The target was a bacterial protein containing a DUF2384 domain. Its binding site combined helical surface with exposed loops, offering hydrophobic side chains, polar groups and accessible backbone. No binding was measured; all structures and effects described here came from computational prediction.

Target sequence: MSLPRLKESTDITGQSGPDLTSDEARSGLAKLITKLFDLWQLSTADRLELLGQSPNSRANLTKYRNGAPLPNLRDLLDRVGWLLSIHKSLRLLYPHNETLRYAWINLRNKAFENLTPLQVMRDDGIIGIAKVSRYLDYQRGR

Starting binder sequence: EDYEKLIIEEITKVKESKDSITLVLNVKDKNGKKYIIQFKKDGDKFELIQSNMEDDNEEKAEKLFDRALKLLKQ

On the target, helices supplied Thr99, Leu100, Trp104 and Tyr135, while loops supplied Tyr94, His96, Asn97, the stretch from Leu107 to Lys110, Asn114 and Arg142. The 74-residue minibinder met this site with four strands and a loop; every residue numbered above 74 belongs to the target. Each design made one change to the reference, the best binder up to that point, initially the starting sequence.

## Design 1: Thr12→Leu

Thr12, on the binder's first strand, hydrogen-bonded to the target's Asn97. Changing it to leucine brought a predicted loss. The complex could not be placed reliably, so the new contacts were unknown. Leucine has no hydroxyl, and probably left the asparagine's amide short of a partner.

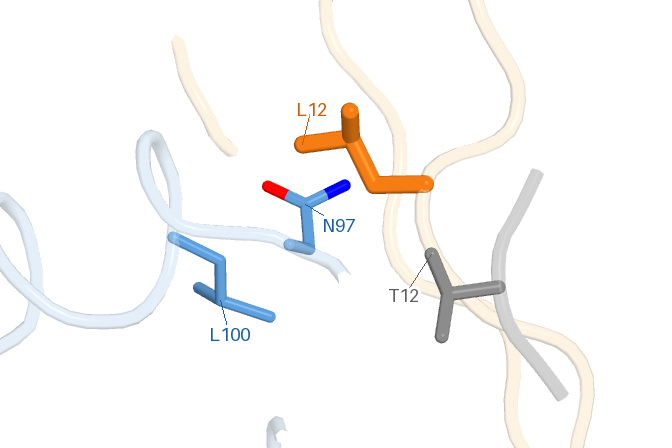
Thr12→Leu near Asn97 and Leu100, with the old side chain in gray, the new one in orange and target residues in blue. These views use one predicted model apiece and draw its polar contacts as dashes; the description keeps to bonds found in a majority of the models.

## Design 2: Gln50→His

Gln50, on the fourth strand, hydrogen-bonded to Trp104 and Asn109 and lay against Leu107 and Asn109. With histidine in its place, the predicted loss was large. No trustworthy binding arrangement emerged. A shorter, stiffer side chain may have been unable to reach the polar partners while preserving the packing.

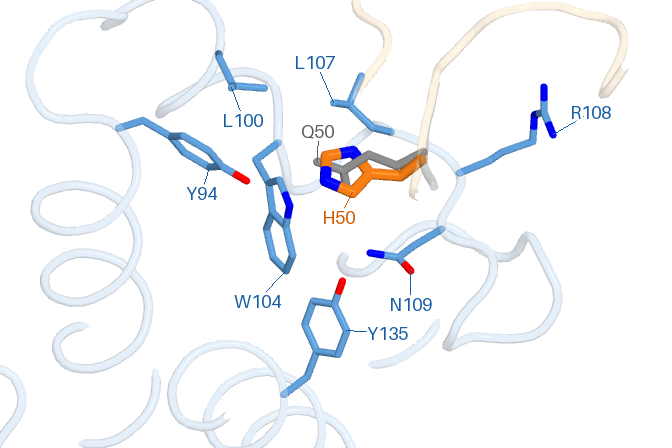
Gln50→His among target residues including Trp104, Leu107 and Asn109.

## Design 3: Asp56→Leu

In the binder's loop, Asp56 formed a salt bridge with Arg108. Leucine here produced a predicted loss. It found no lasting contact with the target, and a new salt bridge from the binder's Glu58 to Lys110 did not compensate. The likely cost was giving up an interaction with Arg108 without replacing it.

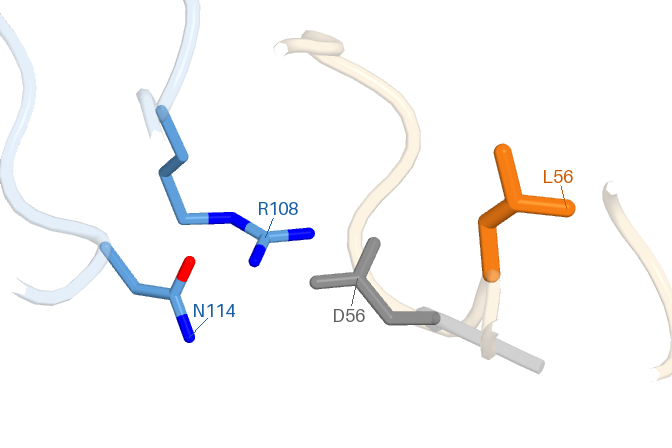
Asp56→Leu beside the target's Arg108 and Asn114.

## Design 4: Gln50→Arg

Arginine replaced the glutamine that engaged Trp104, Leu107 and Asn109. The predicted effect was neutral, and glutamine stayed. Arg50 hydrogen-bonded to Tyr94 and Tyr135 instead, while resting against Trp104, Leu107 and Asn109. Its length and flexibility apparently allowed an equivalent set of interactions that histidine could not supply.

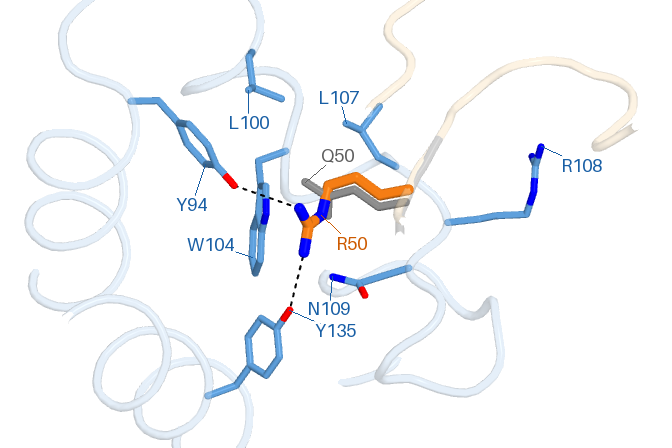
Gln50→Arg with the target's Tyr94, Trp104, Leu107, Asn109 and Tyr135.

## Design 5: Glu10→Lys

Glu10, on the first strand, only grazed His96 and Asn97. Its replacement by lysine gave a predicted gain, and this design became the reference. Lys10 hydrogen-bonded to the backbone of His96. An ammonium group can donate to a backbone carbonyl whereas a carboxylate cannot, which probably explains the benefit.

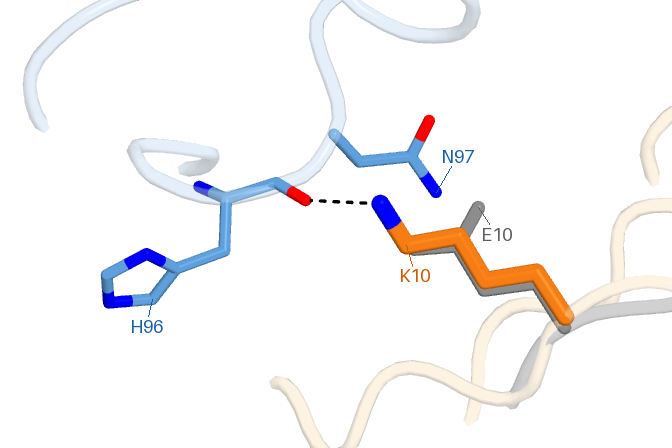
Glu10→Lys next to the target's His96 and Asn97.

## Design 6: Val24→Ala

Val24, on the second strand, rested against Leu100. Trimming it to alanine yielded a predicted gain, and the change was carried forward alongside Lys10. Ala24 hardly reached Leu100, while the binder's Gln50 gained packing against Trp104 and lost its hydrogen bond to Asn109. Removing the branched side chain may have let the surfaces settle differently, though the contacts gave no clear explanation.

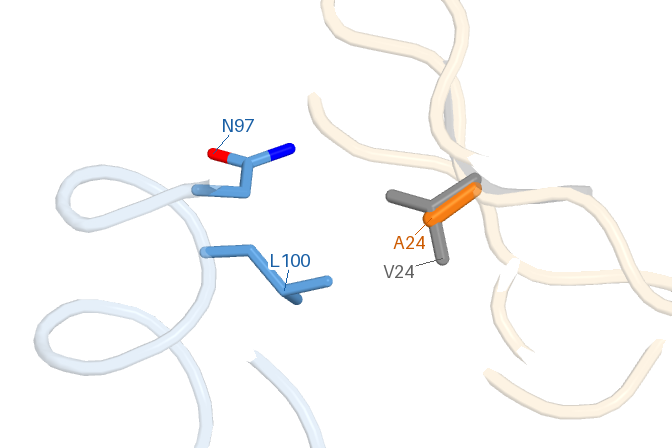
Val24→Ala opposite the target's Asn97 and Leu100.

## Design 7: Lys15→Glu

Lys15, on the first strand, hydrogen-bonded to the backbone of Gln139 but sat near the similarly charged Arg142. Reversing its charge gave neither a predicted gain nor a loss, so lysine remained. Glu15 held no consistent target contact, and Gln50 traded its Trp104 packing for hydrogen bonds to Tyr94 and Asn109. Relief of repulsion may have balanced the lost backbone bond.

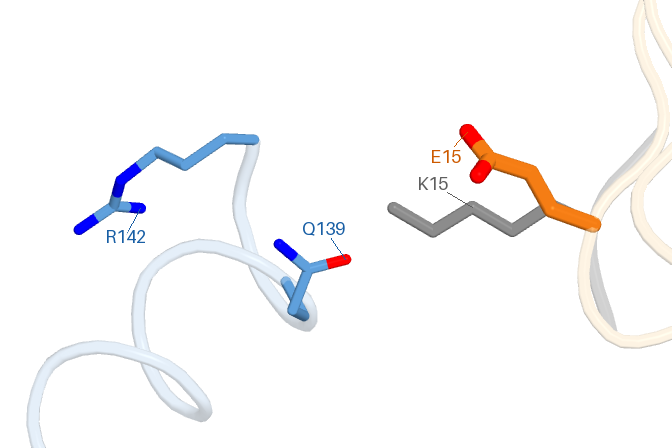
Lys15→Glu near the target's Gln139 and Arg142.

## Design 8: Lys10→Arg

In the reference, Lys10 bonded to the His96 backbone and also lay against Asn97. Substituting arginine led to a predicted loss. Arg10 kept both interactions, so the contacts did not account for the difference. Its broad guanidinium group may have fitted less comfortably than lysine's compact tip.

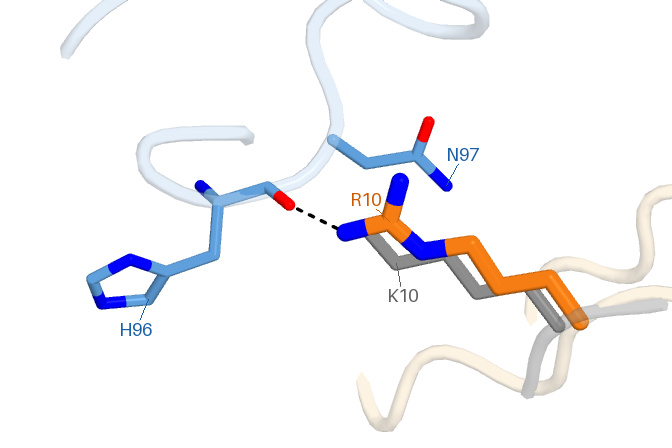
Lys10→Arg alongside the target's His96 and Asn97.

## Design 9: Ala24→Leu

Ala24, at the margin of contact with Leu100, was enlarged to leucine. A large predicted loss followed. Leu24 packed against Leu100, but the binder's first strand suffered: Lys10 stopped packing on Asn97, Thr12 lost its hydrogen bond to that residue, and Val14 left Tyr94. Leucine's branched shape probably displaced neighbors worth more than the contact it added.

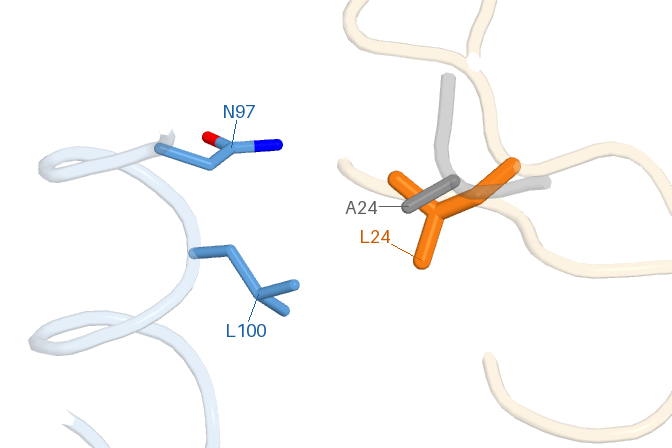
Ala24→Leu facing the target's Asn97 and Leu100.

## Design 10: Lys10→Ile

Isoleucine took the place of Lys10, the partner of Asn97 and the His96 backbone. The result was a predicted loss. Ile10 merely brushed Asn97 and made no bond to His96. A short hydrocarbon side chain presumably lacked both the reach and the donor group that this polar loop favored.

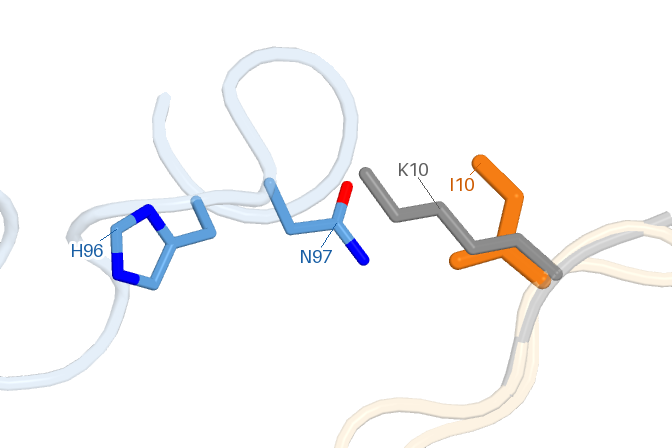
Lys10→Ile by the target's His96 and Asn97.

## Design 11: Ser51→Val

Ser51, on the fourth strand, was hydrogen-bonded to Arg108, backbone to backbone. Valine caused a large predicted loss, and the binder's position on the target became uncertain. Although valine generally suits strands, its extra bulk or missing hydroxyl may have been unfavorable where the two chains ran close together.

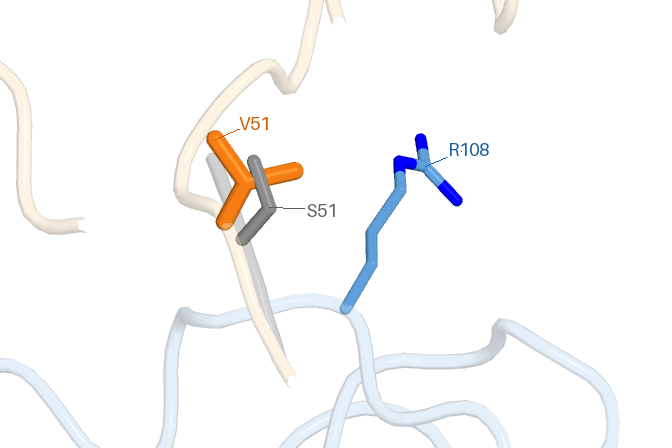
Ser51→Val adjacent to the target's Arg108.

## Design 12: Ala24→Phe

Phenylalanine replaced Ala24, which had only skimmed Leu100. The prediction was essentially unchanged, and alanine was retained. Phe24 packed against Tyr94 and Leu100, while the binder's Val14 and Gln38 lost their contacts with Tyr94. The flat ring seemed to repay what it displaced, as leucine had not, so size alone did not govern this position.

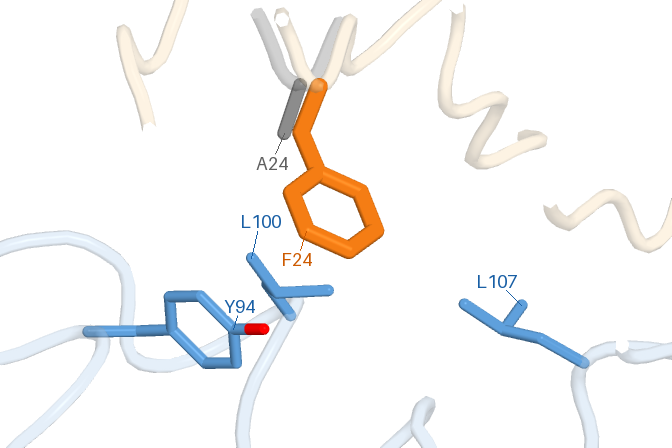
Ala24→Phe among the target's Tyr94, Leu100 and Leu107.

## Design 13: Lys10→Asp

Lys10, with its bond to the His96 backbone and its packing on Asn97, was changed to aspartate. This time the predicted loss was large. Asp10 scarcely met Asn97, and the bond to His96 disappeared. A short, negative side chain was probably a poor match for a backbone carbonyl, consistent with the earlier preference for lysine over glutamate.

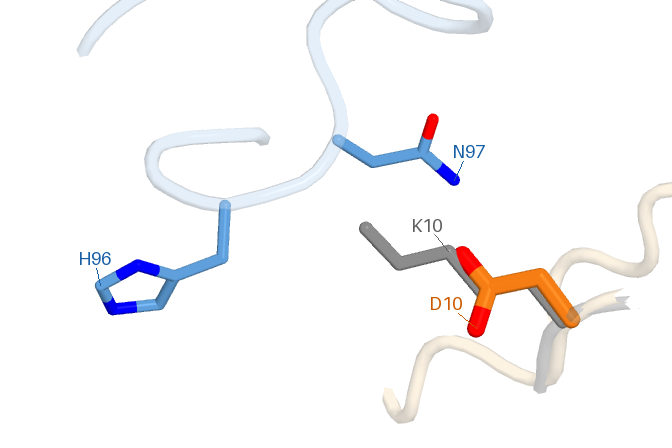
Lys10→Asp close to the target's His96 and Asn97.

## Design 14: Ile49→Pro

The backbone of Ile49, on the fourth strand, hydrogen-bonded to that of Lys110. Introducing proline resulted in a large predicted loss. The bond survived and the binder's Glu58 gained a salt bridge to Lys110, but neighboring Gln50 no longer packed against Trp104 or Leu107. Proline's constrained ring probably distorted the strand that positioned the glutamine.

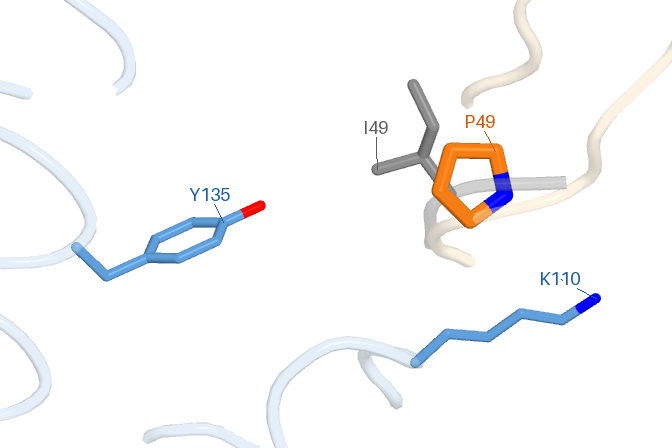
Ile49→Pro with the target's Lys110 and Tyr135.

## Design 15: Asp56→Val

Valine replaced Asp56, the loop's salt-bridge partner for Arg108. The design showed a predicted loss. Val56 made no persistent contact with the target, and Gln50 exchanged its Trp104 packing for a hydrogen bond to Asn109. Like leucine, valine apparently offered Arg108 nothing in return for the missing charge.

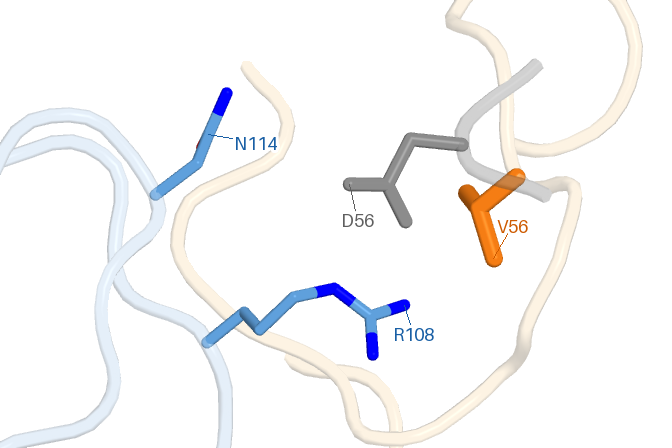
Asp56→Val near the target's Arg108 and Asn114.

## Design 16: Asp56→Trp

The same aspartate, still paired with Arg108, was changed to tryptophan. A predicted gain made this the new reference, with Lys10 and Ala24 retained. Trp56 packed against Arg108, and the backbone of the binder's Glu54 gained a hydrogen bond to that arginine. Gln50 again swapped Trp104 packing for a bond to Asn109. The broad indole ring may have provided a cation–π interaction, unavailable to leucine or valine.

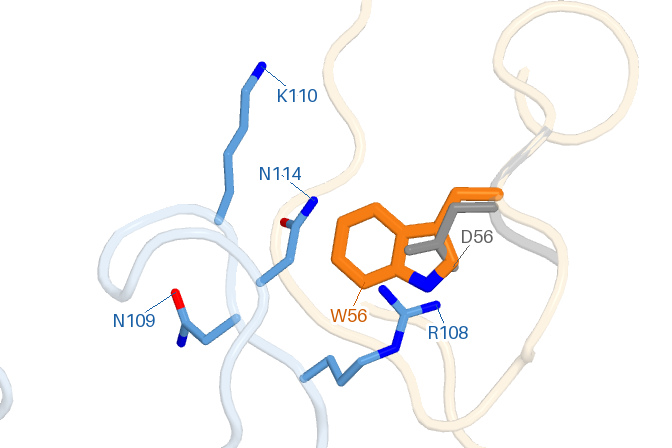
Asp56→Trp beside the target's Arg108, Asn109, Lys110 and Asn114.

## Design 17: Lys15→Arg

Lys15 now lay against Arg142 and bonded to its backbone, despite their shared charge. Changing it to arginine made no appreciable predicted difference, and lysine was kept. Arg15 bonded to the Gln139 backbone instead and remained near Arg142's positive charge. Together with the glutamate result, this suggested that position 15 contributed little overall.

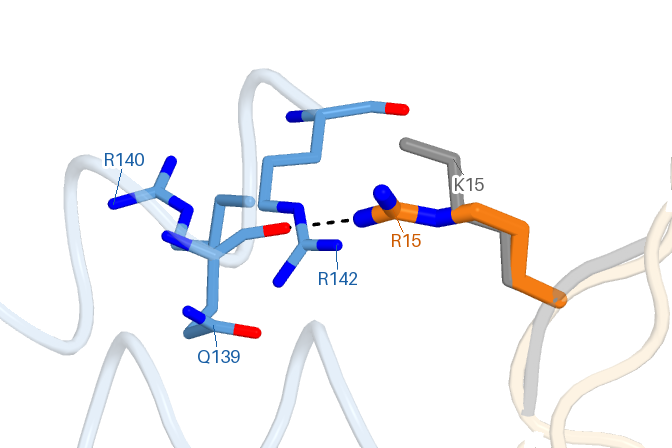
Lys15→Arg near the target's Gln139, Arg140 and Arg142.

## Design 18: Ser51→Val

Ser51, whose backbone still paired with that of Arg108, was again changed to valine, now in the presence of Trp56. The outcome was a predicted loss, milder than before. Val51 preserved the backbone bond, Trp56 added packing against Lys110 and Asn114, and the binder's Glu58 formed a salt bridge with Lys110. These contacts did not explain the loss, though both valine designs pointed to a preference for serine's small, polar side chain.

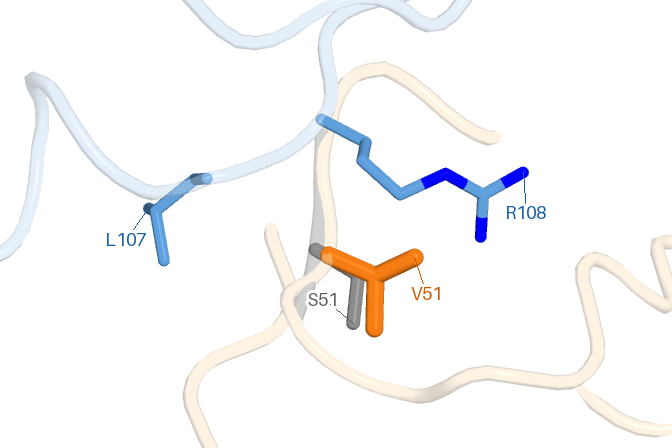
Ser51→Val next to the target's Leu107 and Arg108.

## The resulting binder

Design 16 was the best overall. It combined Glu10→Lys, Val24→Ala and Asp56→Trp, giving a large predicted gain over the starting binder and a confidently modelled interface.

Final binder sequence: EDYEKLIIEKITKVKESKDSITLALNVKDKNGKKYIIQFKKDGDKFELIQSNMEDWNEEKAEKLFDRALKLLKQ

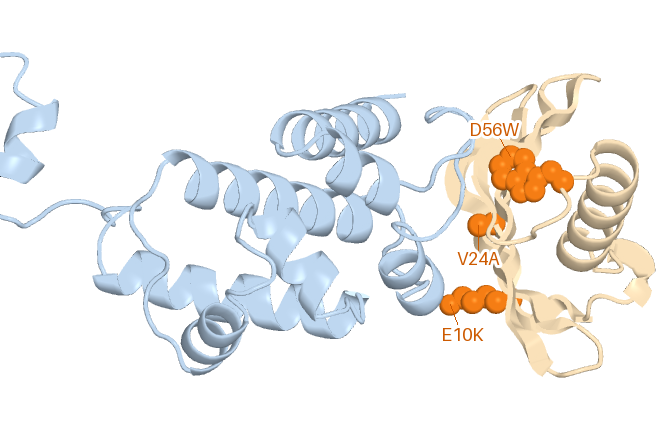
The final complex, with the target in pale blue, the binder in pale orange and side chains that differ from the start as orange spheres.

## What the target favored

The predictions favored an undistorted binder strand running along the target's Leu107–Lys110 loop, with backbone bonds from positions 49 and 51. Proline at 49 and valine at 51 were best avoided. Position 50 called for a long, flexible polar side chain, glutamine or arginine rather than histidine. At 56, opposite Arg108, tryptophan was preferred to aspartate, and aspartate to leucine or valine.

At the target's His96 and Asn97, the predictions favored lysine at binder position 10 over arginine, isoleucine or either acid, and hydrogen-bonding threonine over leucine at 12. Facing Leu100, position 24 accepted alanine or phenylalanine, whereas valine was less suitable and leucine costly. Position 15 tolerated either charge.

The binder's Val14, Asn26, Ile36, Gln38 and Glu47 also contacted the target but were never varied, so their preferences remained unknown. Across the positions explored, added hydrophobic bulk was no general route to better predicted binding: the favored side chains matched a particular target group while leaving neighboring interactions largely intact.